User: The target is a LysR substrate-binding domain-containing protein from unclassified Pseudoflavonifractor. The site poses a mixed problem: greasy side chains lie beside arginines, histidines and exposed backbone, so a binder has to bury oily surface without stranding polar groups. Nothing here was measured in a laboratory; the structures and the binding outcomes alike are computed predictions.
Target sequence: MDELDPEVYEFHPIYRDKLVLVYRNTQEGIPAEECVSLSQLSQLPFVLMSDESVLHNLCVRQFHRENFHPSVIYTAARHRYLLSLVNSGLGVTILPKALVNTDLFPDLCCKDLSGDMESLIGVVRLKHAHLSAGAEHLYEFFAQQGILTQEP
Starting binder, the first parent: MLFFFFFYNEKLAKKIIKQAVESLRKKFPVREHPKKYDEEDGRLEIEIYDEDDNLLAVFKYDGDNDSLFFYFD

Folding the sequences together gives this model.
Amino acid sequence: MDELDPEVYEFHPIYRDKLVLVYRNTQEGIPAEECVSLSQLSQLPFVLMSDESVLHNLCVRQFHRENFHPSVIYTAARHRYLLSLVNSGLGVTILPKALVNTDLFPDLCCKDLSGDMESLIGVVRLKHAHLSAGAEHLYEFFAQQGILTQEP
Amino acid sequence: MLFFFFFYNEKLAKKIIKQAVESLRKKFPVREHPKKYDEEDGRLEIEIYDEDDNLLAVFKYDGDNDSLFFYFD
């Protein structure tokens, strides 16, 4: 979900994925429930994407919304580096489920998060700018599609 | 204008690119010039041109960053 000024931009979501807690299977302090709230995670060390990433901002906005203030002990520039840090046991993270590559990192586990945390990706145009006929066609094509979900 | 799609799944990215190209063909005389890498975490890039060889769009998937780009003019 992008932070876009709606007076400047139009946004139409195309793809939706839920955010999940990602942790190494030996991580201590993980609640037993299949779905956990952010408040249950306050004592866990977190690793996040760097603050220049959309994923970082997505997480931090949701943390603010839920008055959640985790200990963020490291940031990574790319999600594969982030996953390797989680796999090493350094900390836990929150990512869209589609990004959790258990083929590369078979010791990683996920749990659903309460509160409908989700990632939205879609098409953006300037609201008042004229687009070429081809660009306008592509925008309208994507804007009229139903929202897709992650496939395994 | 650059549209950013964030995908881990190359099959989904290819499906979306295919649908976009098919949609363009219904309205415009366009052709594509695909560039590909064979690796699953590699790159997929397709350039779309009109009949006069003007670049209309680029669809780009980058497996290392799990990102899909559209380029429009």
How does that parent sit on the target?

Model: In the model, strand 1 lies along the target's Val123 to Arg125, with several phenylalanines facing it. Helix 1 runs past the target's Tyr15, His137, Leu138 and Phe141. Phe28, in the loop after the helix, rests on the target's Ala133, Gly134 and His137.

User: Trial 1 is at Tyr8, in the loop between strand 1 and helix 1. After Y8L, does the binder bind the target more or less avidly?

Model: Far more avidly, by prediction, so Y8L joins the parent. Tyr8 packs against the target's Leu99; Leu8 only grazes Leu99, Ile121 and Gln150. The gains are next door: Phe3 reaches the target's Ala135 and Leu138, and Phe4 pairs backbone to backbone with Val124. Perhaps the smaller side chain lets the strand settle closer.

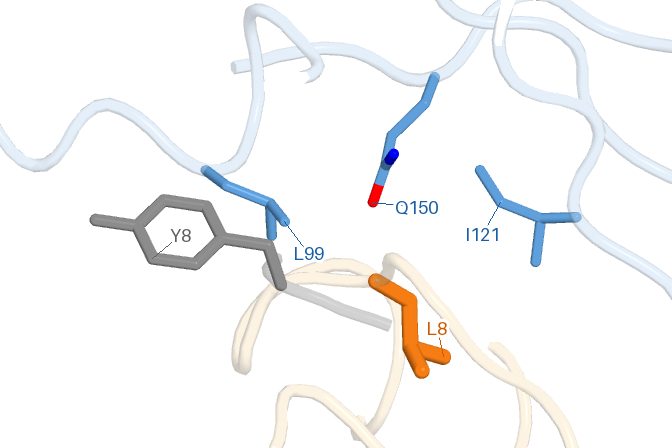
Y8L, with the old side chain gray, the new one orange, the target's Leu99, Ile121 and Gln150 blue, and the old binder laid onto the new pose. Dashes in these pictures mark polar contacts in a single prediction; the text counts only contacts that most of the models share.

User: Trial 2 pairs an edit in a loop with one on strand 4. True or false: E40K/F59L would boost the binder's affinity for the target.

Model: False; predicted affinity stays about level, and the parent stands. Glu40 has no steady contact, while Lys40 hydrogen-bonds to the target's Arg80 through its backbone. Phe59 touches the target's Leu138 only lightly, and Leu59 loses even that. Both positions look peripheral, which may be why little changes.

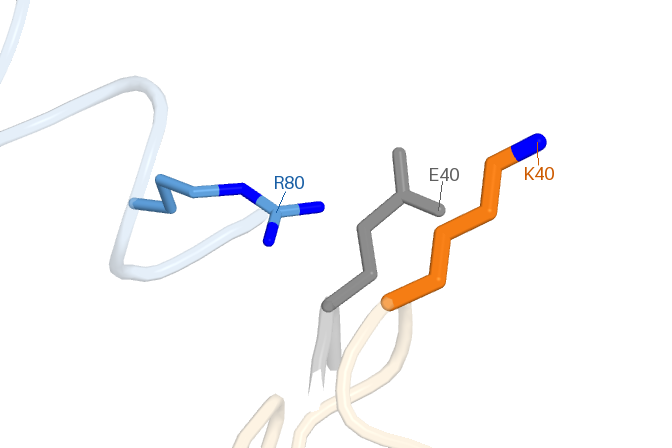
E40K beside the target's Arg80.

User: Trial 3 is on helix 1, where Leu12 faces the target. Could L12M give the binder a tighter hold on the target?

Model: No, the predicted hold stays similar, and the parent is kept. Leu12 and Met12 both pack on the target's Tyr15 and Gln150. Asp41 gains a salt bridge with the target's Arg78, without visible benefit. Swapping one flexible, oily side chain for another probably changes little here.

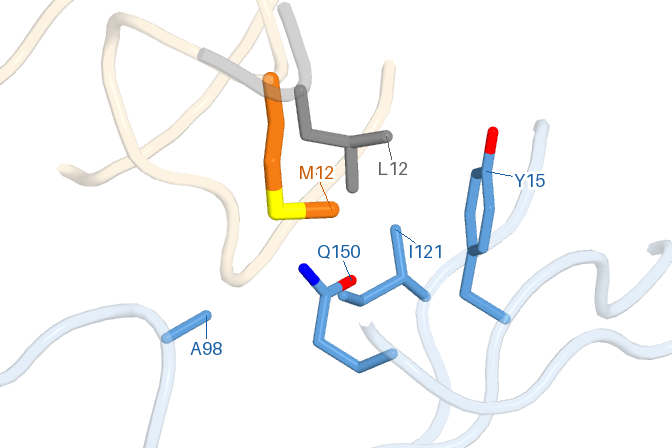
L12M near the target's Tyr15, Ala98, Ile121 and Gln150.

User: Trial 4 changes Ser23 on helix 1 and Phe72 on strand 5 together. True or false: S23F/F72V would cost the binder some of its binding to the target.

Model: True, much of the binding is predicted to be lost, so the parent stays. Ser23 hydrogen-bonds to the target's His137 through both backbone and side chain; Phe23 packs on His137, Leu138 and Phe141 but makes neither bond. Phe72 covers the target's Gly134, Ala135 and Leu138, while Val72 keeps only Ala135. Lost polar bonds and lost bulk could both matter, and this trial cannot separate them.

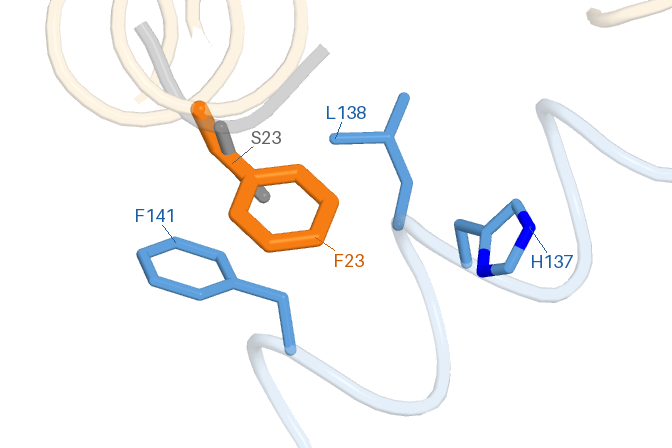
S23F beside the target's His137, Leu138 and Phe141.

User: Trial 5 is also on helix 1, and keeps the positive charge. After K15R, does the binder bind the target more or less avidly?

Model: More avidly, it is predicted, and K15R enters the parent. The contacts don't explain why: Lys15 and Arg15 both just brush the target's Tyr15, and elsewhere Phe7 loses the target's Met1 and Phe72 loses Gly134.

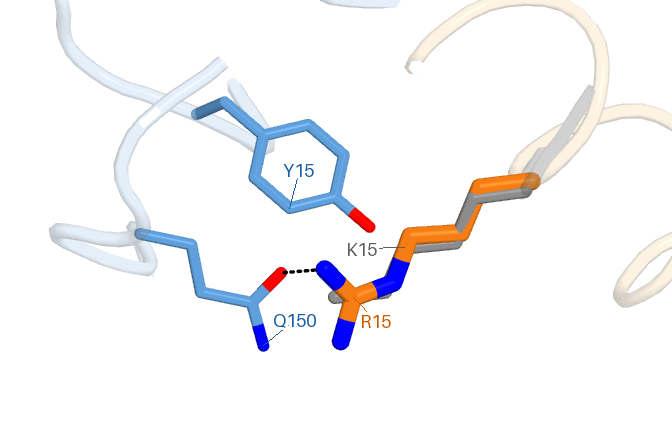
K15R near the target's Tyr15 and Gln150.

User: Trial 6 makes the same kind of swap one turn earlier on the helix. True or false: K11R would boost the binder's affinity for the target.

Model: False; affinity is predicted to stay about level, and the parent is unchanged. Lys11 has no steady contact. Arg11's side chain hydrogen-bonds to the backbone of the target's Pro152, close to the chain's end. A single bond at the edge may add too little to register.

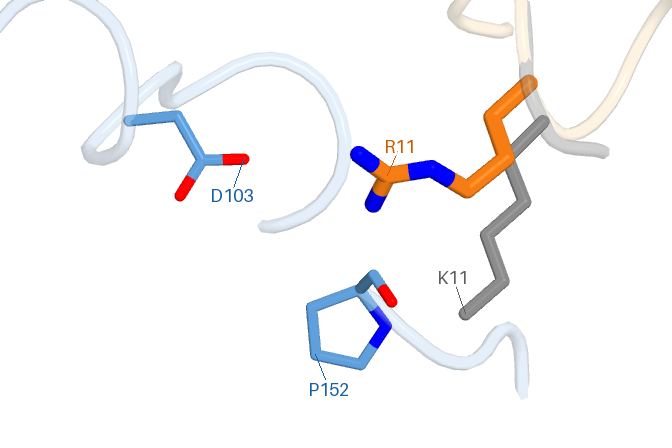
K11R near the target's Asp103 and Pro152.

User: Trial 7 is at Phe28, in the loop after helix 1. Could F28I give the binder a tighter hold on the target?

Model: No, a much looser hold is predicted, and Phe28 stays in the parent. Phe28 packs on the target's Ala133, Gly134 and His137; Ile28 keeps no steady contact with any of them. A new salt bridge from Asp41 to the target's Arg78 doesn't make up for it. Isoleucine lacks the broad aromatic face that seems to cover this patch.

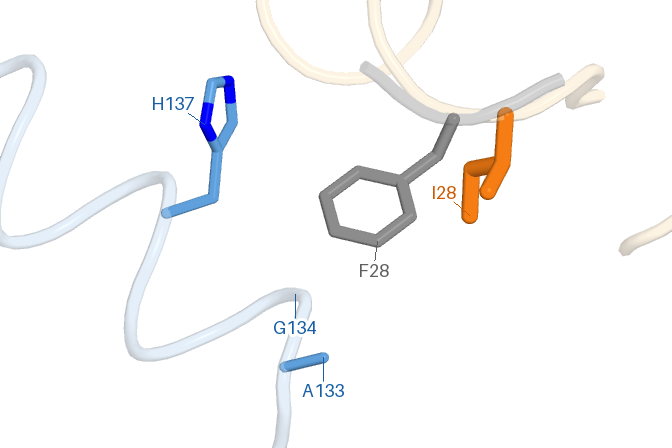
F28I at the target's Ala133, Gly134 and His137.

User: Trial 8 puts a large ring on helix 1, where Ala20 meets the target's Leu138. True or false: A20F would cost the binder some of its binding to the target.

Model: True, a large loss is predicted, and the parent keeps Ala20. The model no longer settles on a reliable placement for the binder, so there are no new contacts to read. The likely reason is size: phenylalanine may be too bulky where the helix lies close to the target.

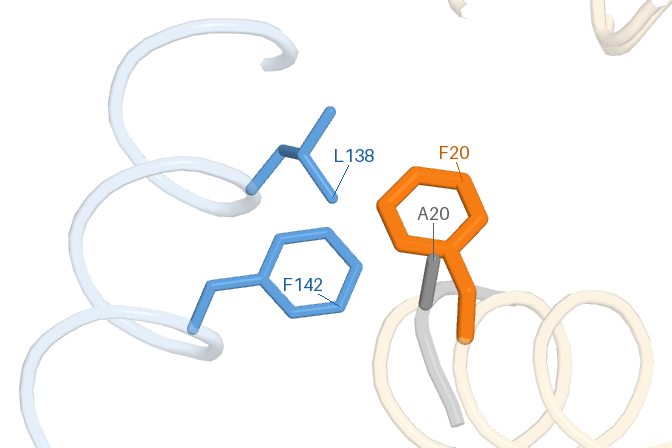
A20F near the target's Leu138 and Phe142.

User: Trial 9 adds only a hydroxyl, on strand 1. After F4Y, does the binder bind the target more or less avidly?

Model: Less avidly, according to the prediction, so the parent holds. Both versions keep the backbone pairing with the target's Val124, but Phe4 also packs its side chain there and Tyr4 does not. Asp66 also loses a hydrogen bond to the target's His79. The added polar group probably suits this oily contact less well.

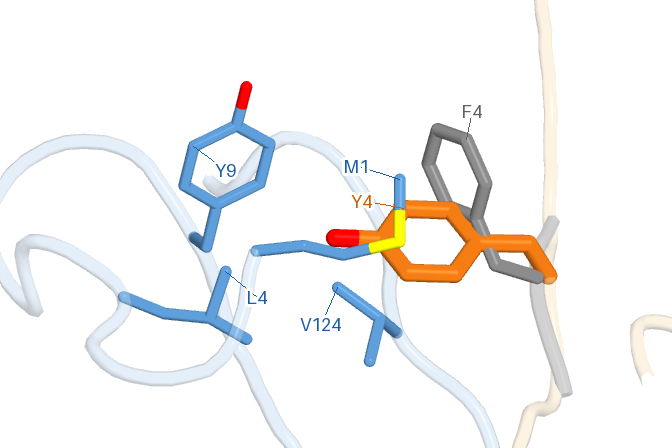
F4Y near the target's Met1, Leu4, Tyr9 and Val124.

User: Trial 10 joins an edit at Asn9, in the loop before helix 1, to one at Gln19 on the helix. True or false: N9G/Q19M would boost the binder's affinity for the target.

Model: False; affinity is predicted to go down sharply, and the parent remains. Asn9's side chain hydrogen-bonds to the backbone of the target's Ala98. Glycine has no side chain to do that, and only skims Ala98 and Leu99. Gln19 and Met19 both pack on the target's Phe141. The lost bond is the more visible suspect, but the edits came together, so the blame stays unassigned.

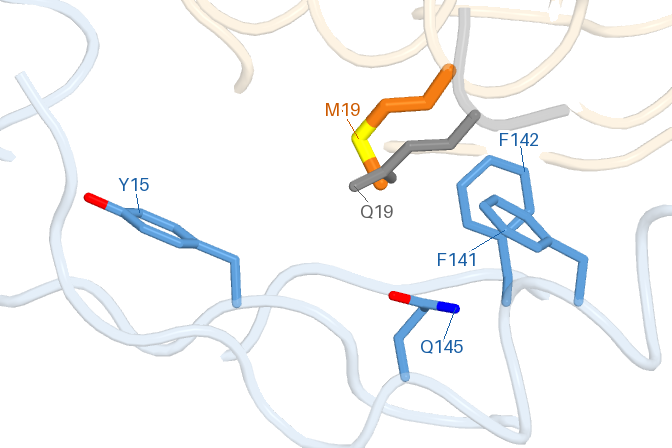
Q19M near the target's Tyr15, Phe141, Phe142 and Gln145.

User: Trial 11 returns to position 8, now a leucine. Could L8M give the binder a tighter hold on the target?

Model: No, a looser hold is predicted, and the parent keeps Leu8. Leu8 and Met8 both pack on the target's Ile121, so the contacts say little about the drop. Methionine's longer, floppier chain may simply fit less neatly.

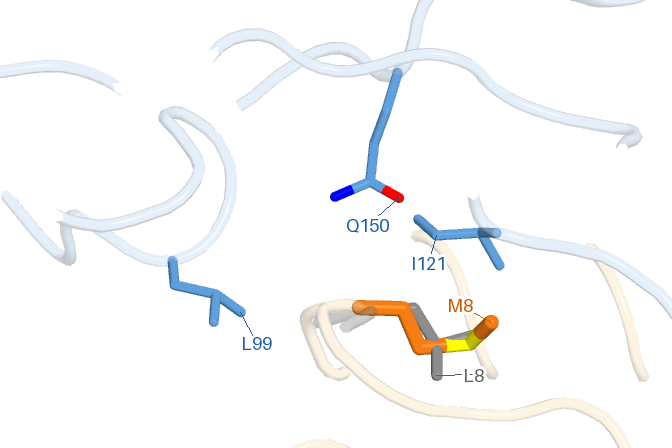
L8M near the target's Leu99, Ile121 and Gln150.

User: Trial 12 returns to position 28 and keeps the ring. True or false: F28Y would cost the binder some of its binding to the target.

Model: True, some binding is predicted to be lost, and the parent stays put. Tyr28 still packs on the target's Gly134 but gives up Ala133 and His137, and Leu24 loses Gly134 as well. The extra hydroxyl seems unwelcome on this patch, even with the ring retained.

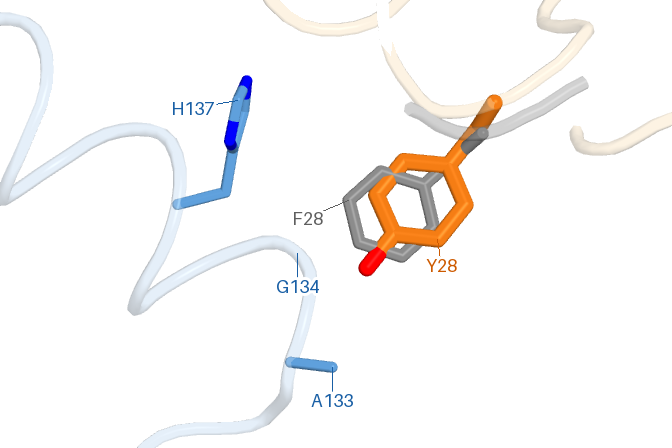
F28Y at the target's Ala133, Gly134 and His137.

User: Trial 13 edits two residues on strand 1. After M1S/F3L, does the binder bind the target more or less avidly?

Model: More avidly, the prediction says, and both edits pass into the parent. Met1 packs on the target's Arg125 and Leu131. Ser1 keeps Leu131, and its side chain hydrogen-bonds to the backbone of His130 and Ser132. Leu3 gives up Arg125 but keeps Phe3's contacts with Val123, Leu131, Ala135, Leu138 and Tyr139. A small polar group meeting exposed backbone may help, though the pair can't be split.

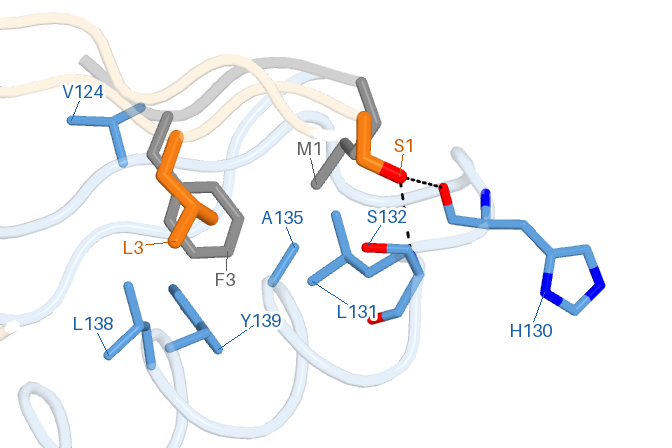
M1S and F3L near the target's Val124, His130, Leu131, Ser132, Ala135, Leu138 and Tyr139.

User: Trial 14 places a large aromatic at position 19 on the helix. True or false: Q19W would boost the binder's affinity for the target.

Model: False; predicted affinity stays roughly level, and the parent is retained. Gln19 packs on the target's Phe141, while Trp19 spreads over Tyr15, Phe141, Phe142 and Leu148. Meanwhile Phe5 loses Ile14, Leu12 loses Gln150 and Ile16 loses Tyr15. The gains and losses may roughly cancel.

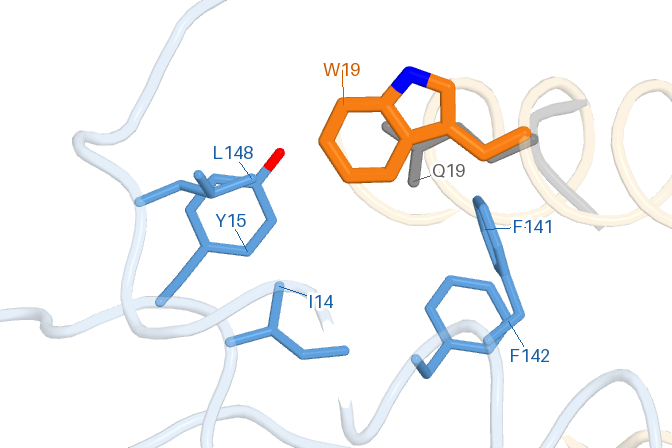
Q19W among the target's Ile14, Tyr15, Phe141, Phe142 and Leu148.

User: Trial 15 trims Asp64, in a loop, and Phe72, on strand 5. Could D64A/F72A give the binder a tighter hold on the target?

Model: No, a far looser hold is predicted, so the parent keeps both residues. Asp64 forms a salt bridge with the target's Arg78, which alanine cannot. Ala72 keeps the target's Ala135 but loses Gly134 and Leu138. The whole pose shifts, and Ser1 loses contacts too. Lost charge pairing and lost bulk are both plausible causes, not separable here.

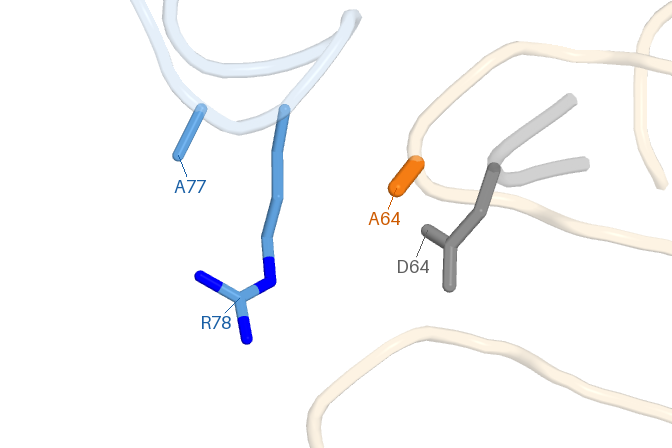
D64A near the target's Ala77 and Arg78.

User: Trial 16 lengthens an acidic side chain on strand 5. True or false: D66E would cost the binder some of its binding to the target.

Model: False; binding is predicted to be retained at about the same level, without replacing the parent. Asp66 packs on the target's Leu99. Glu66 adds Leu55 and His79, with a hydrogen bond to His79, while Leu12 loses Gln150. The longer acid reaches further, but apparently to no net gain.

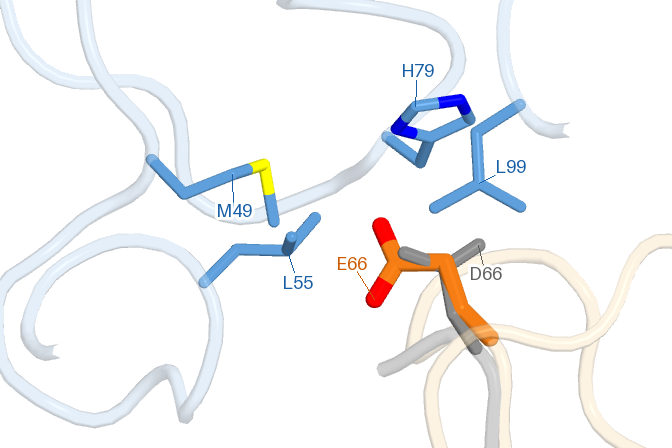
D66E near the target's Met49, Leu55, His79 and Leu99.

User: Trial 17 is at Leu24, on helix 1 against the target's Gly134 and Leu138. After L24T, does the binder bind the target more or less avidly?

Model: Far less avidly, by prediction, and the parent is unchanged. The model again finds no dependable placement, so no new contacts can be compared. Threonine is shorter and more polar, which probably weakens an oily anchor.

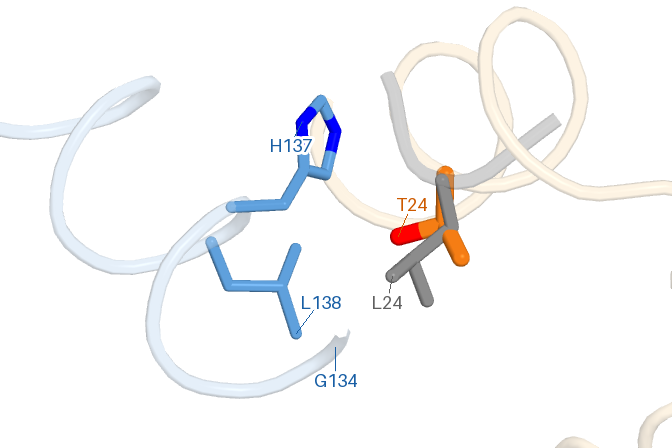
L24T near the target's Gly134, His137 and Leu138.

User: Which design is best overall, then?

Model: The parent left by trial 13, carrying M1S, F3L, Y8L and K15R. It is predicted to bind far better than the starting binder, in a confidently modelled pose.
Final binder: SLLFFFFLNEKLAKRIIKQAVESLRKKFPVREHPKKYDEEDGRLEIEIYDEDDNLLAVFKYDGDNDSLFFYFD

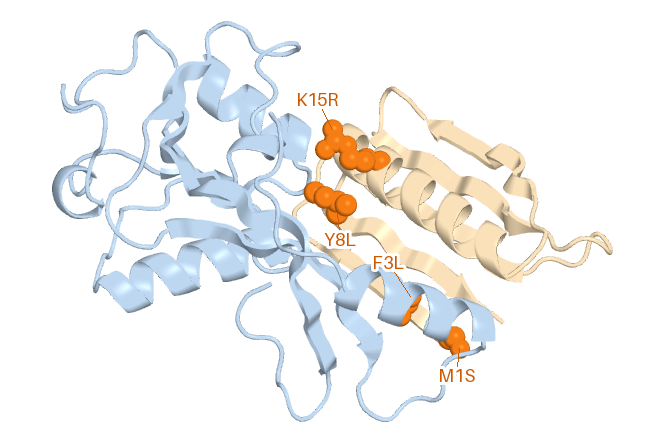
The whole final complex, target pale blue and binder pale orange, with the side chains that differ from the start as orange spheres.

User: What does this target want from a binder?

Model: The predictions favor an oily core with well-placed polar contacts around it. Position 28 wants phenylalanine, since isoleucine and tyrosine both do worse against Ala133, Gly134 and His137. Position 24 wants leucine rather than threonine, position 20 a small alanine rather than phenylalanine, and position 4 phenylalanine rather than tyrosine. Position 8 prefers leucine to both tyrosine and methionine.

Position 15 favors arginine over lysine; in the final model it forms a salt bridge with the target's Glu151. Ser1 and Leu3 help as a pair. Phe72 was shrunk twice with large losses, but always alongside another edit, so its importance is likely rather than isolated. The same doubt covers Ser23 at His137, Asn9 at Ala98 and Asp64 at Arg78, though keeping their polar contacts looks prudent.

Positions 11, 12, 19 and 66 tolerate the single swaps tried. What to avoid is bulk at position 20, added polarity at positions 4, 24 and 28, and the assumption that more contacts must bring a better predicted outcome.